Client: What am I starting from? The target is an HMA domain-containing protein from Heyndrickxia: MENMTVYAKNATDPSQIQLIEHELKKMDGIERVLSDTNDGEIKIEFNPGQLTQREIITKMEELNVHLILEE

The starting binder is an antibody Fv: VH: EVQLVESGGGLVQPGGSLRLSCVASGLTLSNNAMSWVRQAPGKGLEWVSAIRAIGGNTYYSDSVKGRFTISRDSSMNTLYLQMDSLRVEDTAVYFCARDIGGLVVSSGNPQRLRGYWGQGTLVTVSS VL: QSVVTQPPSVSAAPGQKVTISCSGGSFGDDRYFTSWYQQLPGTAPKLLIYDDSQRASGIPDRFSGSKSGTSATLDITGLQTGDEADYYCGTYNFFTKILVFGGGTKLTVL

A model of the two together, with the target as the first chain:
Amino acid sequence: MENMTVYAKNATDPSQIQLIEHELKKMDGIERVLSDTNDGEIKIEFNPGQLTQREIITKMEELNVHLILEE
Amino acid sequence: EVQLVESGGGLVQPGGSLRLSCVASGLTLSNNAMSWVRQAPGKGLEWVSAIRAIGGNTYYSDSVKGRFTISRDSSMNTLYLQMDSLRVEDTAVYFCARDIGGLVVSSGNPQRLRGYWGQGTLVTVSS
Amino acid sequence: QSVVTQPPSVSAAPGQKVTISCSGGSFGDDRYFTSWYQQLPGTAPKLLIYDDSQRASGIPDRFSGSKSGTSATLDITGLQTGDEADYYCGTYNFFTKILVFGGGTKLTVL
């Protein structure tokens, strides 16, 4: 199992958070999702043998989530 | 490489004020959750304050709430701790750290979390 | 906030295993995440373990962390004299954003 933490600019709205959590939890390999509406922090525990970070990011972008990424 | 360098510590009387600075290089402060952690001489670690990446939300331990203010200046890539109404029990080495609650995921590559701590700056509150 | 307790000291010989415990937090709660830090004398702390069991970059696999419904532990195998340090656990609440450190454990390598 691995954890990834992301910050999402539009994850401070409760209805958007419910959508994000619901859709992520449908993906095979997602163990849990935690979201904090106060600062847009989302913590995702996933099985790296089933999902990659890139696949999770792609799904979130399809849900119109605006992630903060750093190279 | 990532570096965090604290400054602004010194000797101050009870009731006085100091402002600590932490200059970052190799990371962008506004994309990272940052913390201040202190350690009194011969004692353990105590979390003091944090500032979050989005919106700049700030958090404080009960021991400093109302007296200390964490902030950042994105143009200077610098984290601050404004310490007012200082007490003798605030005497400690103060560290800035990227260590709590936030990993910014790099596009296209998995990231391994690294804990980055400065070397600390000593604050002595004494009459 | 709850008090987080560690034994004040542990010791073992080179090559042996030591276990450092951390208790008193909400260790069975999926809202709390445990981290472990090494502090060599006169230096800043160094992150060993985050998110209960994940090793920080550059940390060898002889350091391992785990969490149960009653406590968290740091295991150090193949002890070396350079492992002599103070070790801290930290408990992070995802929602309150508060970190609470344990009191620290001095490891002596005999």

Consultant: The Fv sits across the target's strands and adjoining loops. Light Phe33 and Phe94 cover target Leu34 and Lys43, and light Asp51 pairs with that lysine. Heavy Arg52 and light Lys97 meet an acidic patch of target Asp36, Asp39 and Glu41, while the heavy loops also reach target Val6, Ile68 and Leu69. Numbering is sequential along each chain, not by an antibody scheme. All structures and outcomes here are computed predictions, with nothing measured in a lab.

Client: What does heavy Ile54Leu do in CDR-H2?

Consultant: It is computed to be neutral, so the template, meaning the best design so far, stays. Isoleucine rests against target Ile68, and leucine also reaches target Tyr7, Lys9 and Gly40. That wider contact brings no predicted advantage.

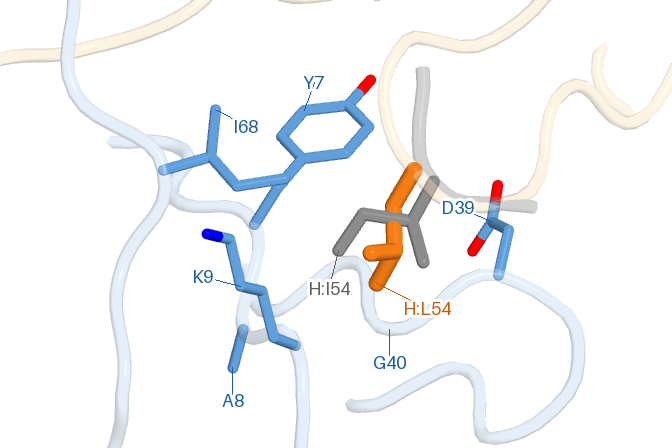
Heavy Ile54Leu, with the old side chain gray, the new one orange, and target residues including Tyr7, Lys9, Gly40 and Ile68 blue. Dashes in these pictures mark polar contacts in a single prediction; the description keeps to bonds found in a majority of the models.

Client: And light Asp30Asn, in CDR-L1?

Consultant: This also comes out neutral and is not kept. Both residues lie against target Arg32 and hydrogen-bond to it through their backbone, which needs no side-chain charge. The pose shifts, bringing a mix of attractive and repulsive charge pairs that may offset each other.

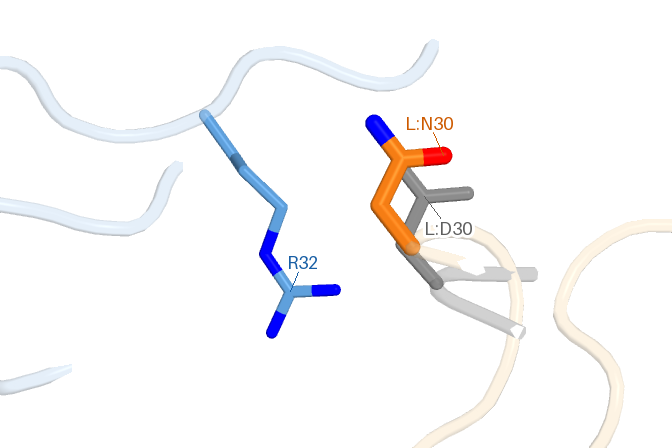
Light Asp30Asn beside target Arg32.

Client: What about light Phe33Leu in the same loop?

Consultant: The change is computed to be unfavorable. Phenylalanine covers target Leu34 and Lys43, whereas leucine reaches only the lysine, and light Tyr92 loses its hydrogen bond to target Glu41. The ring probably spans this strand surface better, and it stays.

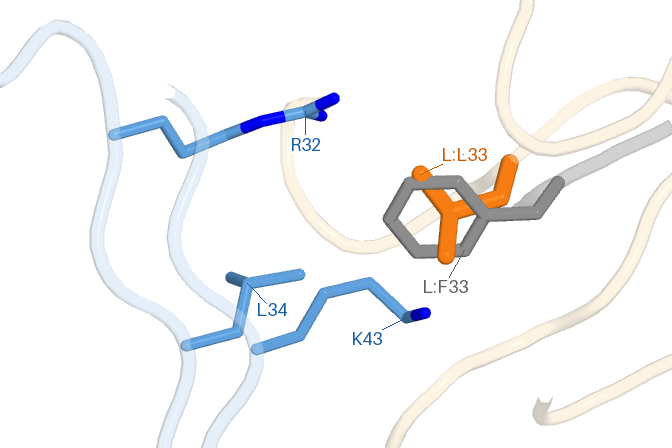
Light Phe33Leu with target Arg32, Leu34 and Lys43.

Client: How does light Tyr92Trp fare in CDR-L3?

Consultant: It is computed to be favorable and becomes the template. Local contacts don't explain why: tyrosine hydrogen-bonds to target Glu41, while tryptophan only grazes Glu41 and Lys43. The benefit may arise elsewhere, as heavy Ile54 meets target Gly40, heavy Asn57 bonds to target Asp39, and heavy Arg98 pairs with target Glu70.

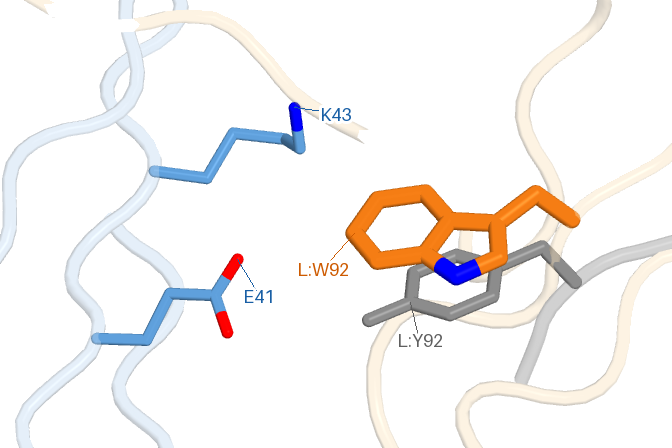
Light Tyr92Trp near target Glu41 and Lys43.

Client: And light Phe94Glu, just along that loop?

Consultant: That is computed to be strongly unfavorable and is dropped. The ring lies across target Leu34, Ser35, Asp36, Glu41 and Lys43, but with glutamate the complex cannot be placed reliably. Losing a broad packing surface and adding negative charge beside two acids are both plausible causes.

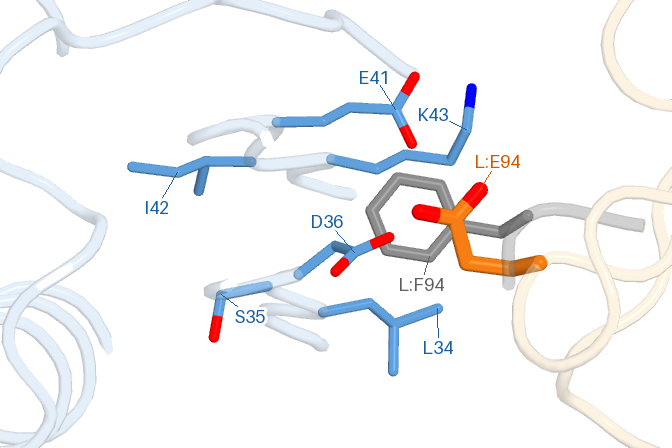
Light Phe94Glu with target Leu34, Ser35, Asp36, Glu41, Ile42 and Lys43.

Client: What happens with heavy Asn57Thr in CDR-H2?

Consultant: The design is computed to be unfavorable, so asparagine stays. It hydrogen-bonds to target Asp39 and the backbone of target Asn38, while threonine only brushes Asn38. Heavy Tyr59 loses its bond to target Asp39 too. The shorter, branched side chain seems unable to match the amide's reach.

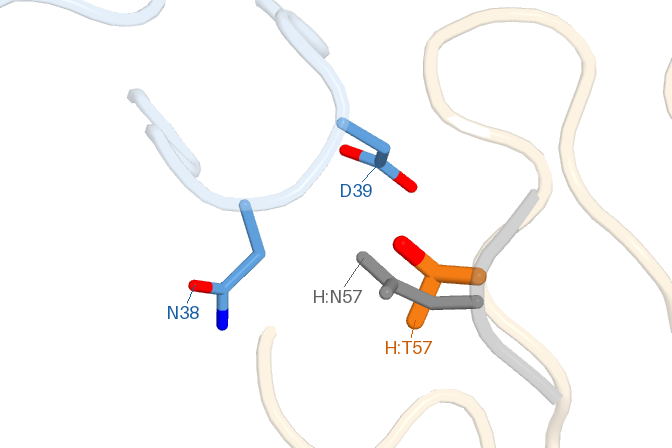
Heavy Asn57Thr beside target Asn38 and Asp39.

Client: What about heavy Ser106Gly in CDR-H3?

Consultant: It is computed to be unfavorable, and the template is unchanged. Either residue hardly touches target Leu69, so the site itself explains little. The cost may lie in CDR-H2, where heavy Asn57 and Tyr59 lose their hydrogen bonds to target Asp39.

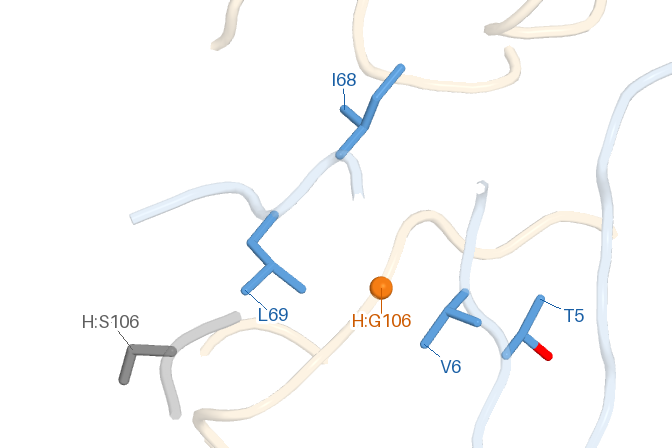
Heavy Ser106Gly, with the old binder overlaid on the new pose, near target Thr5, Val6, Ile68 and Leu69.

Client: And its neighbor, heavy Ser107Leu?

Consultant: This change is computed to be favorable and joins light Tyr92Trp in the template. Serine has no consistent contact at this stage, whereas leucine settles against Gln53, Arg54 and Ile57 on a target helix. Heavy Val104 also gains target Tyr7, and heavy Val105 forms a backbone-to-backbone hydrogen bond with target Thr5. A nonpolar anchor on the helix may help seat the loop along the strand.

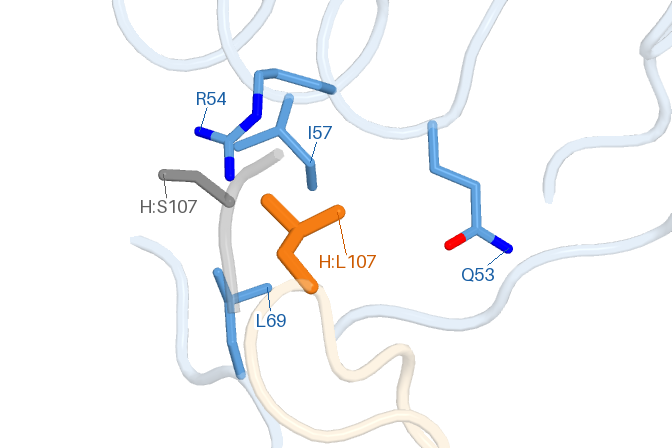
Heavy Ser107Leu, with the old binder overlaid on the new pose, near target Gln53, Arg54, Ile57 and Leu69.

Client: What does heavy Gly101Pro do in that loop?

Consultant: The computed effect is strongly unfavorable, so glycine remains. It only skims target Glu41, and proline makes no lasting contact, yet heavy Asn31, Arg52 and Ile54 each lose some packing. Proline restricts the backbone and may distort CDR-H3 enough to disturb neighboring loops.

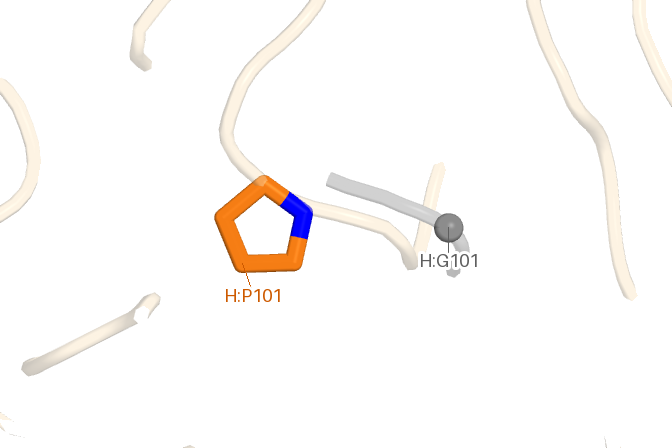
Heavy Gly101Pro, with the old binder overlaid on the new pose.

Client: How about heavy Arg52Asp in CDR-H2?

Consultant: It is computed to be strongly unfavorable and is discarded. Arginine forms salt bridges with target Asp39 and Glu41 and a hydrogen bond with target Tyr7. Aspartate yields no dependable pose, presumably because a short acid cannot replace those links and is repelled by the patch.

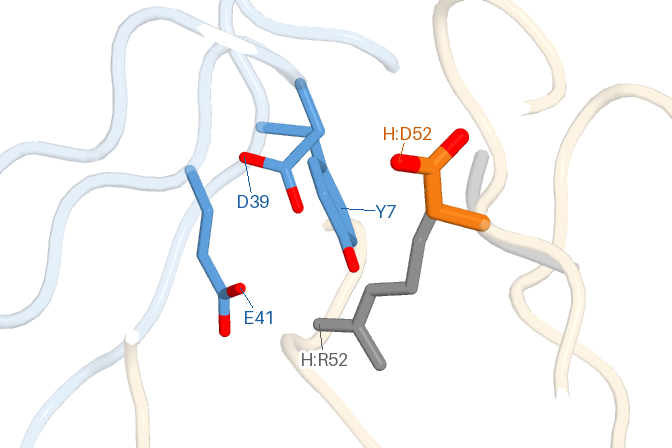
Heavy Arg52Asp with target Tyr7, Asp39 and Glu41.

Client: And light Phe95Tyr in CDR-L3?

Consultant: That is computed to be neutral, and the template keeps phenylalanine. Both rings make only glancing contact with target Leu34, Ser35 and Asp36, so the added hydroxyl appears to have little to do.

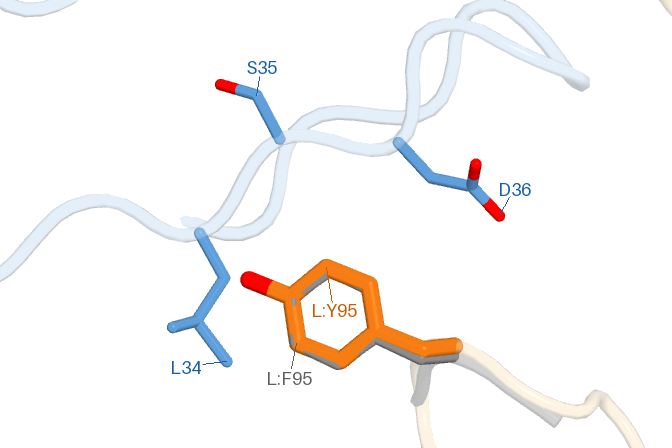
Light Phe95Tyr near target Leu34, Ser35 and Asp36.

Client: What about light Phe94Arg?

Consultant: It is computed to be strongly unfavorable and is not adopted. The ring's broad contact around target Leu34 and Lys43 gives way to an uncertain pose. Since both charges fare badly here, the likely need is for a flat, nonpolar surface, despite the nearby acids.

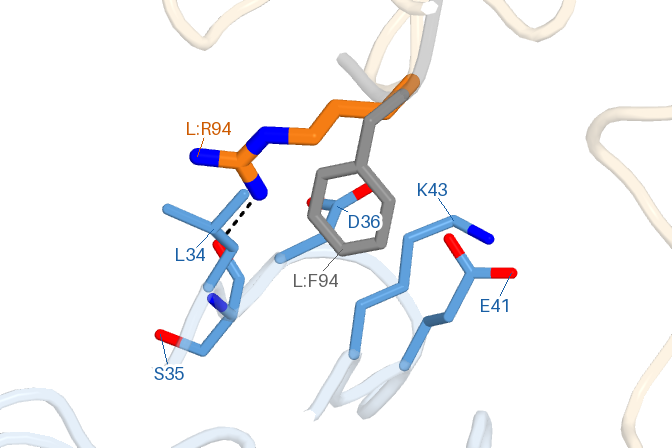
Light Phe94Arg with target Leu34, Ser35, Asp36, Glu41 and Lys43.

Client: How does heavy Asn31Gly fare in CDR-H1?

Consultant: The change is computed to be unfavorable, so asparagine stays. It leans on target Ile68, while glycine holds no steady contact. Even a polar side chain can apparently supply useful packing.

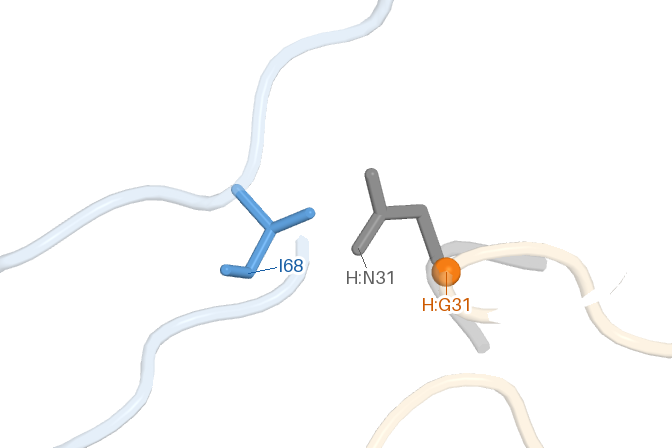
Heavy Asn31Gly beside target Ile68.

Client: And light Asp51Gln in CDR-L2?

Consultant: This design is computed to be strongly unfavorable and is set aside. Aspartate touches target Asn3 and forms a salt bridge with target Lys43. Glutamine, longer and uncharged, gives no trustworthy pose, suggesting that a compact negative partner for the lysine matters.

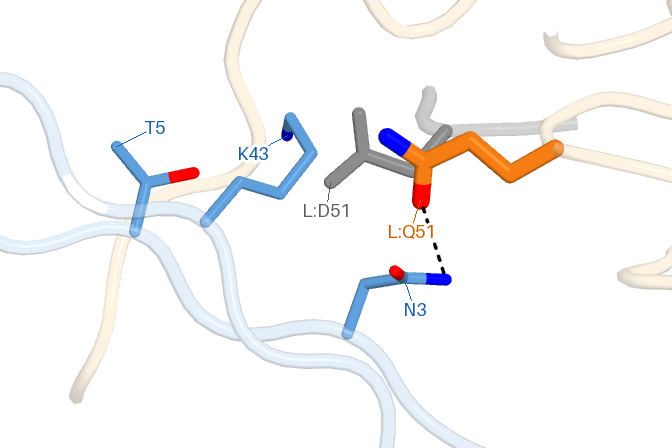
Light Asp51Gln with target Asn3, Thr5 and Lys43.

Client: What does light Phe33Trp do?

Consultant: It is computed to be strongly unfavorable, so phenylalanine remains. Tryptophan keeps target Leu34 and Lys43 and adds target Asn3, Arg32 and Glu45, but heavy Asn31, Arg52 and Ile54 lose contacts. The larger ring may shift the Fv at the heavy chain's expense. Together with the leucine result, this suggests a narrow size preference.

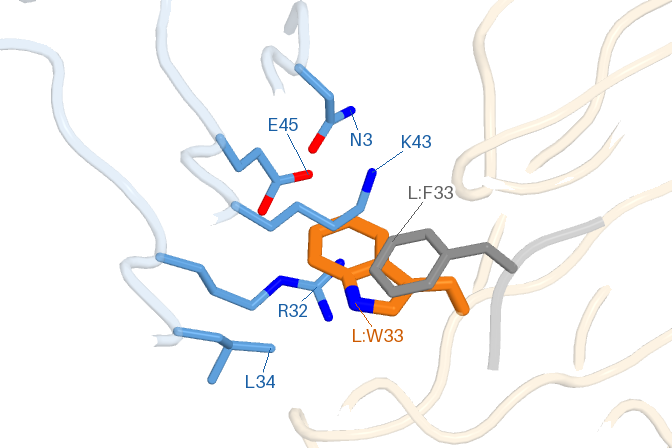
Light Phe33Trp with target Asn3, Arg32, Leu34, Lys43 and Glu45.

Client: What about heavy Arg98Asn, at the base of CDR-H3?

Consultant: The computed outcome is strongly unfavorable, and arginine is retained. Its salt bridge to target Glu70 disappears, and asparagine finds no stable partner. Heavy Asn31, Ala53 and Ile54 also lose packing. Reaching the target's acidic tail probably takes arginine's length and charge.

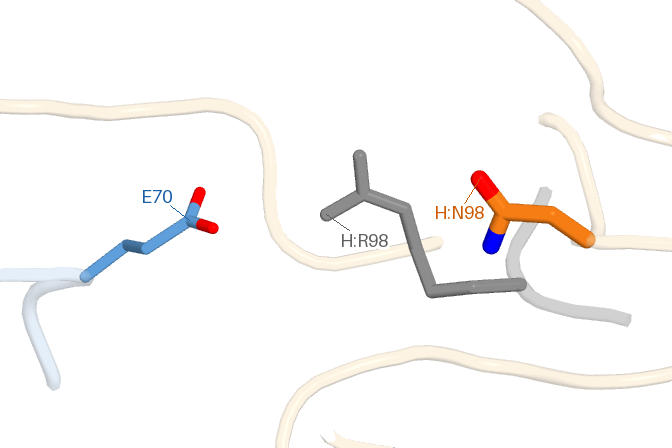
Heavy Arg98Asn near target Glu70.

Client: And heavy Ser106Gly on the present template?

Consultant: Here it is computed to be favorable and is carried forward. Serine now rests on target Glu70 and bonds to its backbone, whereas glycine just grazes target Leu69. Several links to Glu70 go, but heavy Arg98 switches its salt bridge to target Glu71, which heavy Leu27 also contacts. Glycine's flexibility may permit this rearrangement. The same change is unfavorable on the template lacking only heavy Ser107Leu, so its predicted value depends on that neighbor.

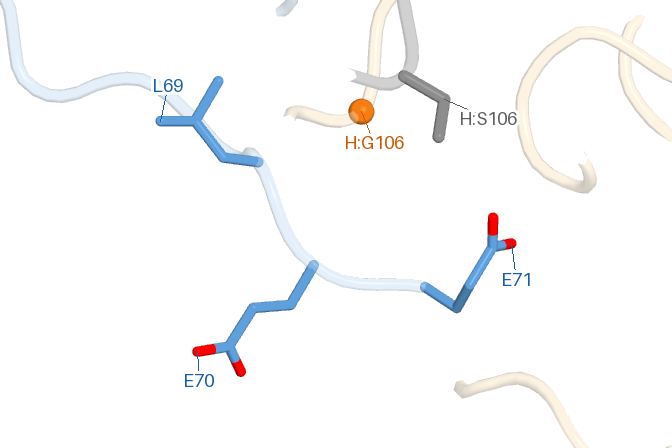
Heavy Ser106Gly with target Leu69, Glu70 and Glu71.

Client: How does heavy Asn31Lys fare?

Consultant: It is computed to be strongly unfavorable and is left out. Asparagine now both touches target Ile68 and hydrogen-bonds to the backbone of target Glu70. Lysine makes no persistent contact despite the acidic tail nearby, and heavy Leu27 and Ile54 lose packing. As with glycine, the problem seems to be losing asparagine's particular fit.

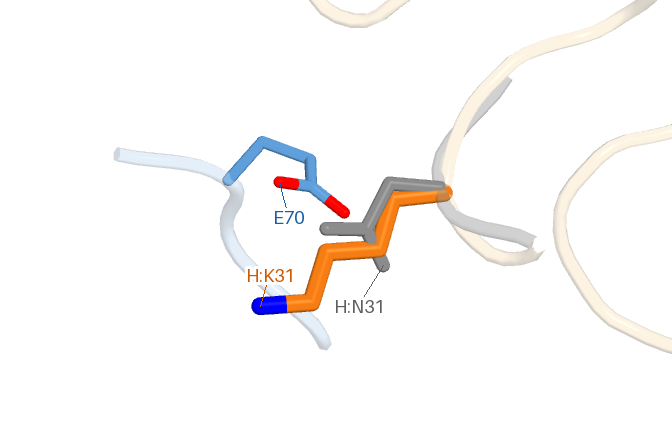
Heavy Asn31Lys, with the old binder overlaid on the new pose, near target Glu70.

Client: Which design comes out best overall?

Consultant: The one combining heavy Ser106Gly/Ser107Leu with light Tyr92Trp. It is computed to be far more favorable than the start, with a confidently predicted interface. Its sequence is: VH: EVQLVESGGGLVQPGGSLRLSCVASGLTLSNNAMSWVRQAPGKGLEWVSAIRAIGGNTYYSDSVKGRFTISRDSSMNTLYLQMDSLRVEDTAVYFCARDIGGLVVGLGNPQRLRGYWGQGTLVTVSS VL: QSVVTQPPSVSAAPGQKVTISCSGGSFGDDRYFTSWYQQLPGTAPKLLIYDDSQRASGIPDRFSGSKSGTSATLDITGLQTGDEADYYCGTWNFFTKILVFGGGTKLTVL

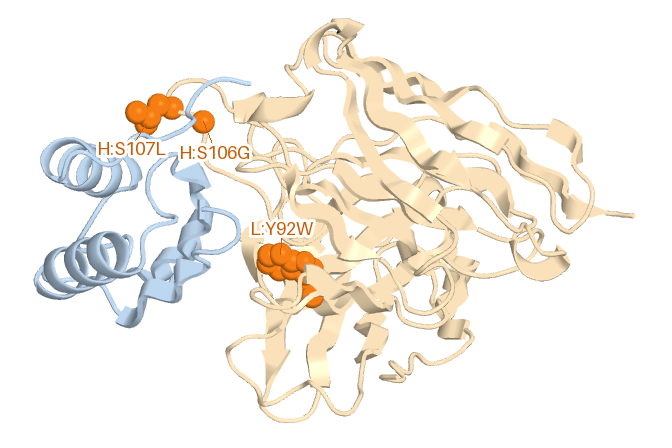
The whole final complex, with the target pale blue, the binder pale orange, and side chains that differ from the start as orange spheres.

Client: So what does this target want from a binder?

Consultant: The predictions favor phenylalanines at light 33 and 94 over target Leu34 and Lys43, with matched charges around them: light Asp51 for target Lys43, heavy Arg52 for the acidic patch around target Glu41, and heavy Arg98 for the acidic tail. They favor asparagines at heavy 31 and 57 against the target's loops, and tryptophan at light 92, whose benefit appears indirect. In CDR-H3 they favor glycine at heavy 101, a nonpolar leucine at heavy 107 against target Ile57 and, once that leucine is present, glycine at heavy 106.

They disfavor either charge at light 94, a smaller or larger side chain at light 33, proline at heavy 101, and neutralizing or reversing those matched charges. Extra contacts at one position are a poor guide when they cost the other loops their hold.